# Side-chain recognition between a minibinder and elongation factor 1-beta

The target is elongation factor 1-beta from a Candidatus Bathyarchaeota archaeon.

Target sequence: MGEVVASIKLLPAEADLDLEKIKEAVVRSLPEGARIHRFDEEPIAFGLKALIAHVVMPETEEGFMEKVEEAVRKAEGVGEVEVLMVRRF

Starting binder: QRRRFSDREIEEILRRNRSEIRRSFRRILRREPGYSRRFRKRLIRLILKKVFGEEADLFDDPDFADRLARGFGSEEDEELALRAIEAARSIQ

Predicted starting complex, target first:
Amino acid sequence: MGEVVASIKLLPAEADLDLEKIKEAVVRSLPEGARIHRFDEEPIAFGLKALIAHVVMPETEEGFMEKVEEAVRKAEGVGEVEVLMVRRF
Amino acid sequence: QRRRFSDREIEEILRRNRSEIRRSFRRILRREPGYSRRFRKRLIRLILKKVFGEEADLFDDPDFADRLARGFGSEEDEELALRAIEAARSIQ
Repeated sequence: MGEVVASIKLLPAEADLDLEKIKEAVVRSLPEGARIHRFDEEPIAFGLKALIAHVVMPETEEGFMEKVEEAVRKAEGVGEVEVLMVRRF
Repeated sequence: QRRRFSDREIEEILRRNRSEIRRSFRRILRREPGYSRRFRKRLIRLILKKVFGEEADLFDDPDFADRLARGFGSEEDEELALRAIEAARSIQ
């Protein structure tokens, strides 16, 4: 079937972590079938930034979105995640 | 660093950073889309760690929230600080 993109905002686990290493960890954490379309960075305060991972995945696989969210949450250096939106890709 | 901040130190840190703290806390507490309770908790904790350094365990100190709120120096900022600490406080 078609694909969807989930925009997942995530915060570093610690204030001083290297965002590029977090991006790499997120890419490695994704289950087969999911891929990063792109990352965006969002300034928050005091030089702290959030990342927004735009993850493309199959629309029809039951439970797959939850699997992706959990994988991102467990990626090294990720402290918390929030799914902002899901839309057709 | 495990030493607790004095009241004077808290006031000085807050005075230096008041506008950015106020702006960020108001944005976070506005309950914008995509901000769950856990996300707001982490975000506020990261900001306070950035402002006060790696002494983040200060939030486990029951009197730190009151001292932080008083350190802002105005009633409006105190209320904002108390709301932020409540959102950030972990019921562990």

All structures and binding changes here come from computational prediction, and none has been measured.

## The edges of the interface and the second helix

The first design substitutes R27Y and E54K in the binder, and predicted binding is essentially unchanged. Arg27 only grazes the target's Pro43 and Ile44, and tyrosine similarly grazes Glu42. Lys54 removes a negative charge near the target's Glu14 and Asp16 but forms no salt bridge. The starting binder remains the working design.

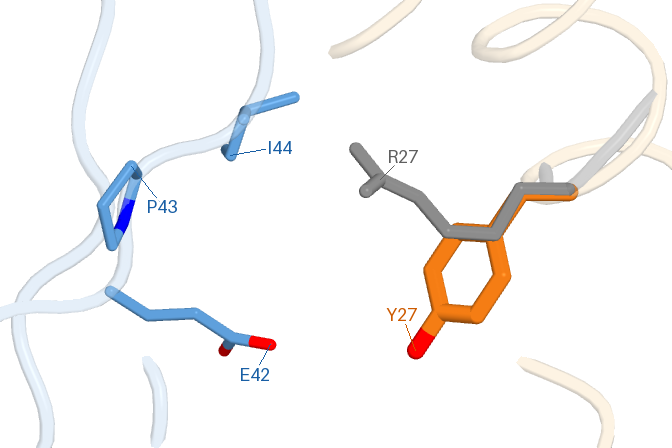
R27Y near the target's Glu42, Pro43 and Ile44, with the old side chain gray, the new one orange and target residues blue. Dashes in these pictures mark polar contacts in a single prediction; the text follows the consensus of the predictions, so the two can differ.

With L43F and L46I in the second helix, predicted affinity falls, and the pair is dropped. Phe43 meets the target's Leu11 and Ile44 as leucine did. Ile46 keeps the target's Ala15 and Leu48 but loses Leu11 and Glu14, perhaps because branching near the backbone alters its reach. A backbone hydrogen bond from the binder's Ser36 to the target's Glu82 also disappears.

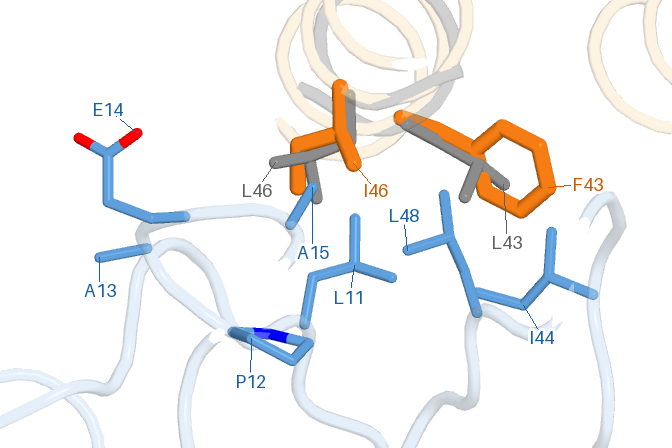
L46I and L43F among the target's Leu11, Glu14, Ala15, Ile44 and Leu48.

Y35L with K49Y leaves predicted binding about the same and is not kept. Position 35 trades a hydrogen bond to the target's Lys9 for contact with Glu82, while position 49 trades a salt bridge to Glu14 for a light touch on Ala15. Neither polar link appears essential.

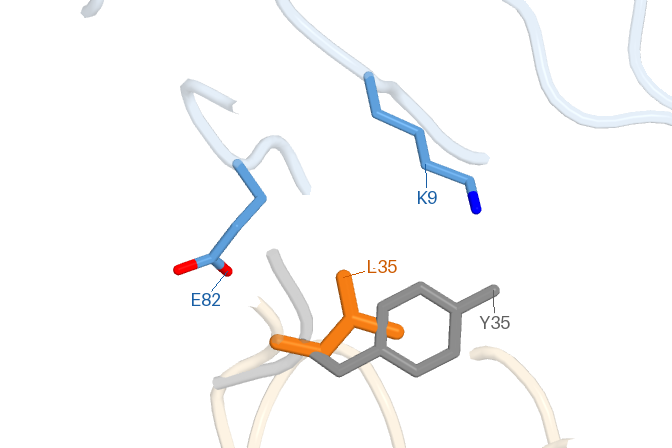
Y35L beside the target's Lys9 and Glu82.

## Around the target's Phe46 loop

S24A and L58V together are predicted to boost binding, and this becomes the working design. The contacts do not explain the gain: residue 24 just brushes the target's Ala45 before and after, and residue 58 makes no lasting target contact. Alanine favors helices more than serine does, so it might steady the first helix.

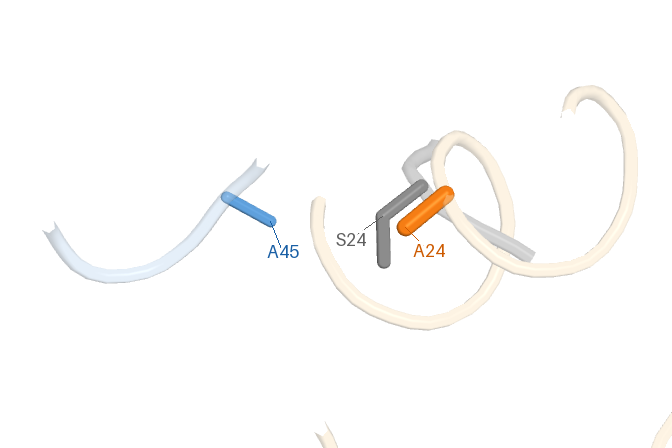
S24A next to the target's Ala45.

Predicted affinity falls sharply with R27F and I47Y, which are discarded. Phe27 moves onto the target's Phe46, whereas arginine only skimmed Ile44, and Tyr47 touches Phe46 as isoleucine did. The binder's Arg23 and Ala24 also reach that ring, but Asn17 and Ile21 leave it, and Glu20 loses its hydrogen bond to the Phe46 backbone. The added bulk seems to shift the first helix out of register.

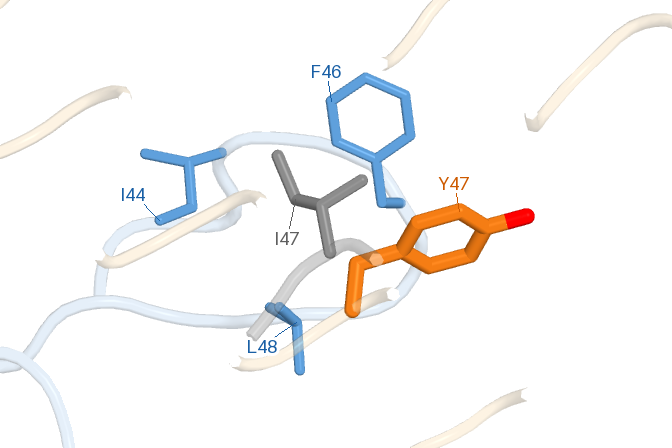
I47Y with the target's Ile44, Phe46 and Leu48.

## The charged face of the target's strands

The next design carries F39E and L43R, and predicted binding is improved. Phe39 lay across the target's Lys9, Leu11 and residues 80 to 82. Glutamate keeps Leu11 and forms a salt bridge with Lys9. Arg43 preserves leucine's contacts with the target's Leu11 and Ile44 and adds a salt bridge to Glu42, illustrating how arginine can offer both a nonpolar stem and a charged tip.

These pairings plausibly outweigh the like charges nearby and the hydrogen bonds lost by the binder's Tyr35 and Ser36. Both substitutions enter the working design.

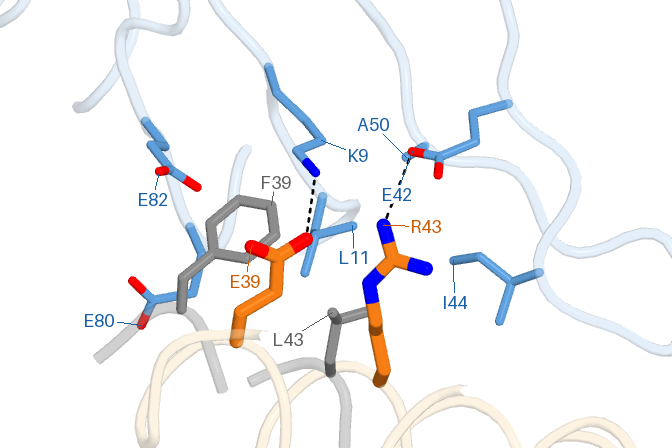
F39E and L43R facing the target's Lys9, Leu11, Glu42, Ile44 and Glu82.

## Across the two binding helices

N17F with K50I is predicted to diminish binding greatly and is rejected. In the working design, Asn17 rests against the target's Phe46 and Lys50 against Leu48. The variant cannot be placed reliably on the target, so its contacts are unknown.

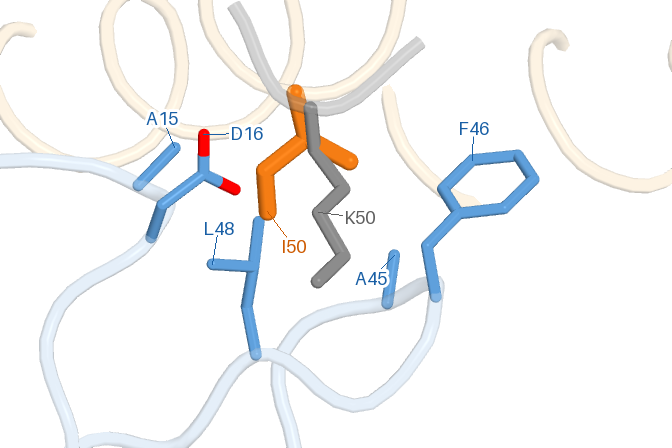
K50I, overlaid on the earlier pose, near the target's Asp16, Phe46 and Leu48.

Combining E20W, A24F, R43S and K49R sends predicted affinity steeply down, and none is retained. No dependable binding arrangement emerges. Tryptophan replaces the glutamate that hydrogen-bonds to the target's Phe46 backbone, phenylalanine may crowd Ile44 and Ala45, and serine cannot reproduce the salt bridge to Glu42. Arg49 at least preserves the charge that paired with the target's Glu14.

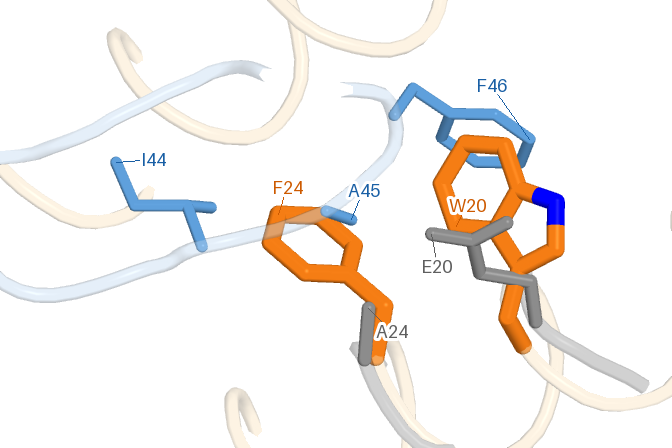
E20W and A24F, overlaid on the earlier pose, beside the target's Ile44, Ala45 and Phe46.

For R43F and L46R, predicted binding is greatly reduced, and the working design stands. The placement is again uncertain. Phenylalanine forfeits the charge pairing with the target's Glu42, while arginine brings a charge to where leucine nestled against Pro12, Glu14 and Ala15. Either could be responsible.

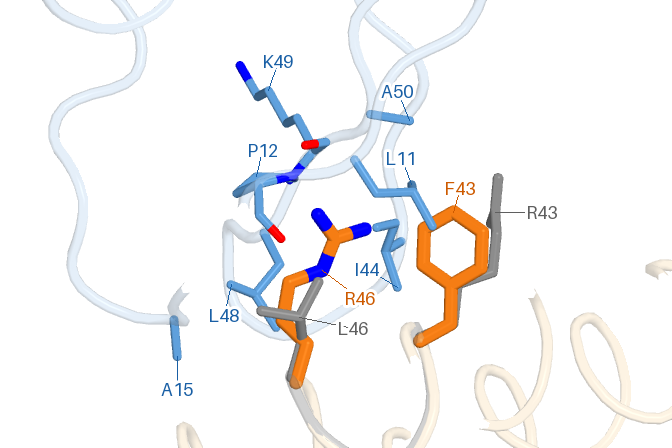
R43F and L46R, overlaid on the earlier pose, near the target's Leu11, Pro12, Ala15 and Ile44.

## The target's Ala15 and Phe46 loops

Predicted affinity rises with I21M and K49Q, and both are carried forward. Met21 contacts the target's Phe46 as isoleucine did, and its flexible chain may fit the ring better. Gln49 exchanges the salt bridge to the target's Glu14 for a hydrogen bond to the Ala15 backbone. Meanwhile, the binder's Glu54 loses its own bond to that backbone but no longer sits near Glu14 and Asp16, possibly easing repulsion.

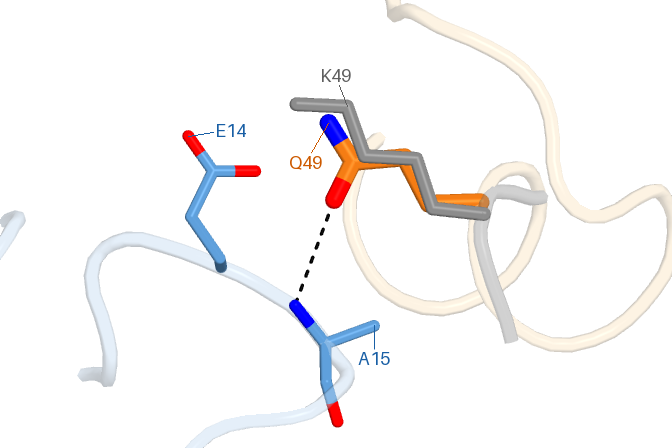
K49Q beside the target's Glu14 and Ala15.

R23D and R30S produce no appreciable change in predicted binding and are left behind. Neither binder position holds a persistent target contact before or after, consistent with this tolerance of altered charge.

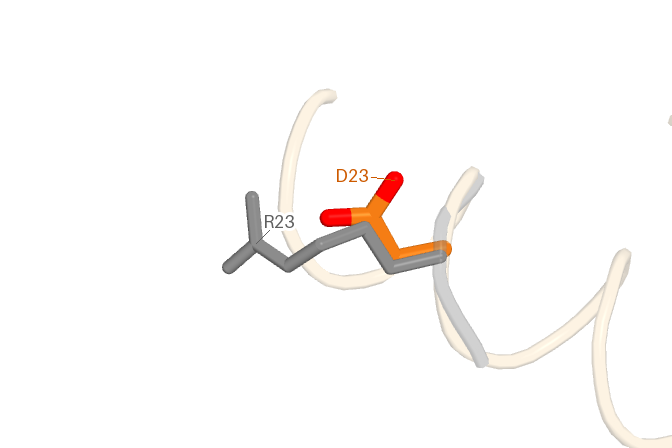
R23D, with no target residue close enough to be drawn.

A design with A24M and Q49Y is predicted to diminish binding markedly and is set aside. Met24 presses on the target's Ala45, which alanine merely brushed, and Tyr49 loses the hydrogen bond to Ala15. The binder's Arg43 also parts from the target's Ile44. Since Tyr49 was tolerated earlier, crowding at position 24 is a reasonable suspect, although the surrounding sequence has changed.

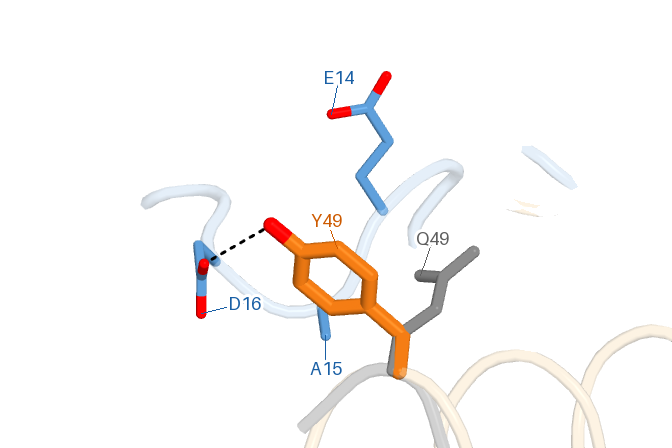
Q49Y near the target's Glu14, Ala15 and Asp16.

Predicted affinity drops heavily with E20F, M21L, E39W and V51F, so these are not adopted. No trustworthy complex is obtained. Three substitutions alter residues surrounding the target's Phe46, including the backbone-bonding Glu20, and Trp39 removes the charge that paired with the target's Lys9.

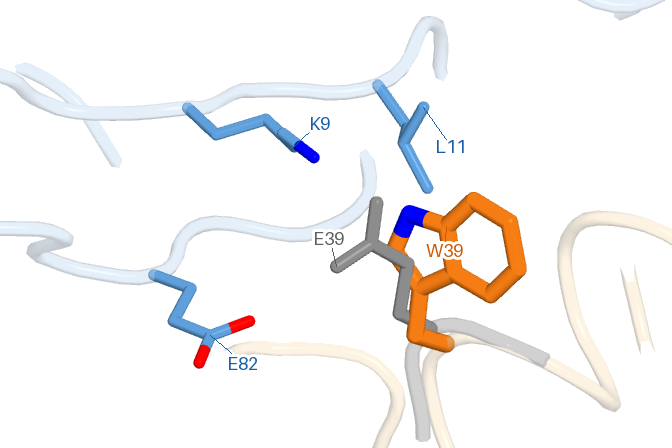
E39W, overlaid on the earlier pose, facing the target's Lys9, Leu11 and Glu82.

## The second helix and its neighbors

With R40Q, R42A, E78Q and L82R, predicted binding is improved, giving a new working design. Of these binder positions, only 42 steadily contacts the target. Arginine lay against the target's Leu11 and Glu80 and hydrogen-bonded to the Ala13 backbone, while alanine only skims the first two. The binder's Lys50 gains contact with Phe46, and Glu39 loses Leu11. These shifts offer no clear explanation for the gain.

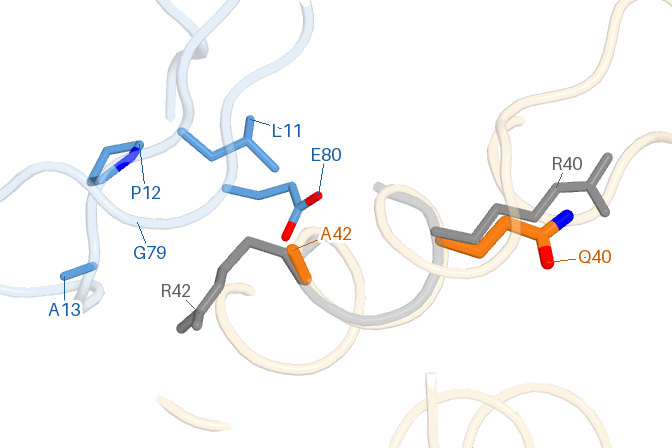
R42A and R40Q, with the target's Leu11, Ala13 and Glu80.

E20R with L46A greatly reduces predicted binding and is discarded. The model settles on no credible placement. Arginine cannot accept a backbone hydrogen bond from the target's Phe46 as glutamate can, and alanine probably leaves a gap against Pro12, Glu14 and Ala15.

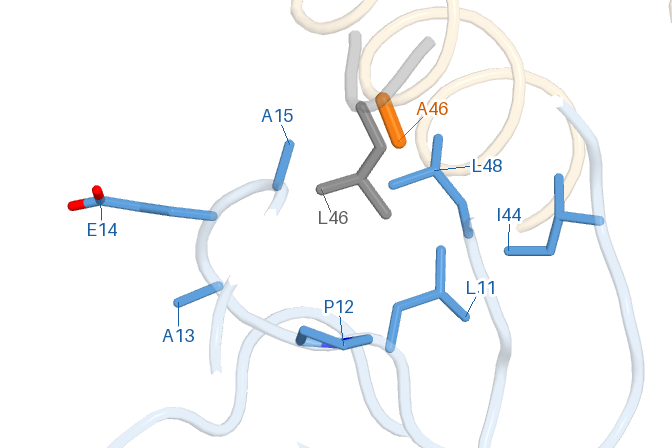
L46A among the target's Leu11, Pro12, Glu14, Ala15 and Leu48.

Under M21L and R43I, predicted affinity falls, and the working design is retained. Leu21 still meets the target's Phe46, and Ile43 still meets Leu11 and Ile44, but the salt bridge to Glu42 is gone. That loss may outweigh new links from the binder's Gln49 and Lys50 to the target's Glu14 and Asp16, though Leu21 could also contribute.

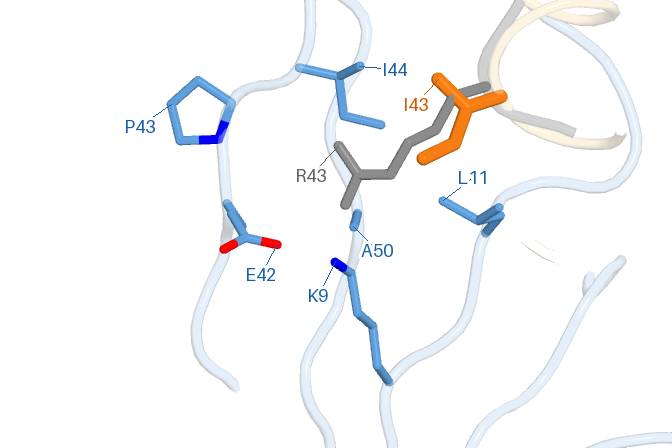
R43I with the target's Lys9, Leu11, Glu42 and Ile44.

M21I, Y35F, E39R and L46F are together predicted to diminish binding severely and are rejected. The bound geometry is unresolved. Arg39 replaces the partner of the target's Lys9 with a like charge, and Phe46 in the binder may be too bulky beside the target's Pro12 and Ala15. Ile21 reverses an earlier substitution, while Phe35 alters only a marginal contact.

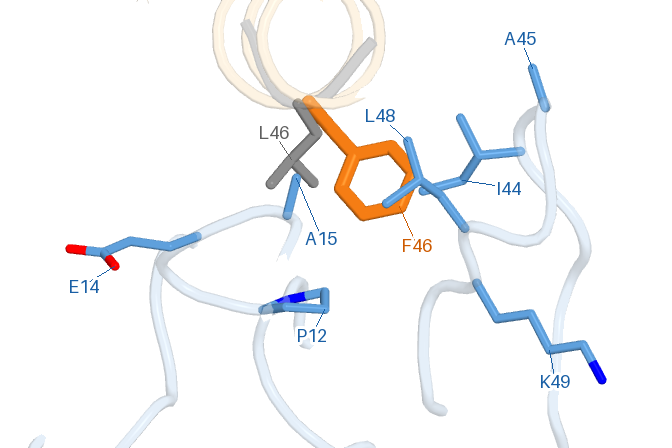
L46F, overlaid on the earlier pose, near the target's Pro12, Glu14, Ala15 and Leu48.

## What the target asks of a binder

The best design carries I21M, S24A, F39E, R40Q, R42A, L43R, K49Q, L58V, E78Q and L82R. Its interface is modelled with confidence, and its predicted binding is far better than that of the starting binder.

Final binder: QRRRFSDREIEEILRRNRSEMRRAFRRILRREPGYSRREQKARIRLILQKVFGEEADVFDDPDFADRLARGFGSEEDQELARRAIEAARSIQ

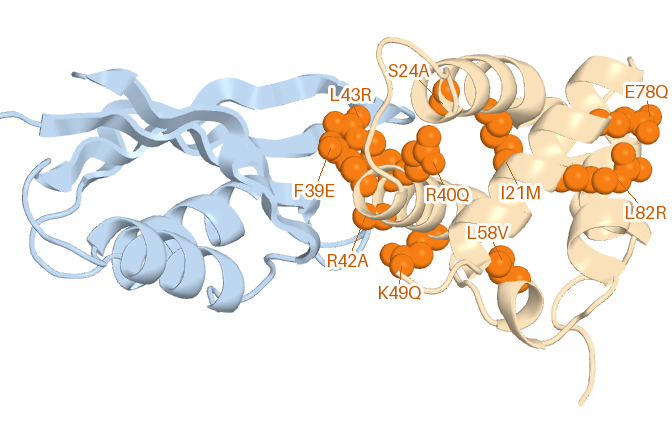
The final complex, with the target pale blue, the binder pale orange and the substituted side chains as orange spheres.

Because substitutions always came in groups, individual preferences are inferences. The predictions favor enclosing the target's Phe46 with the binder's Asn17, Met21, Ile47, Lys50 and Val51, with Glu20 hydrogen-bonding to its backbone and a small residue at position 24.

On the target's strands, they favor complementary charges: binder Glu39 for Lys9, and binder Arg43 for Glu42, its stem covering Leu11 and Ile44. Along the target's Pro12 to Ala15 stretch, they favor leucine at binder position 46, with Gln49 bonding to the backbone. Binder positions 23, 30, 35 and 54 appear more permissive.

The changes to avoid are new aromatic bulk around the target's Phe46, large side chains at binder position 24, and replacement of the binder's Glu20, Glu39, Arg43 or Leu46. Every design containing one of these has lower predicted affinity.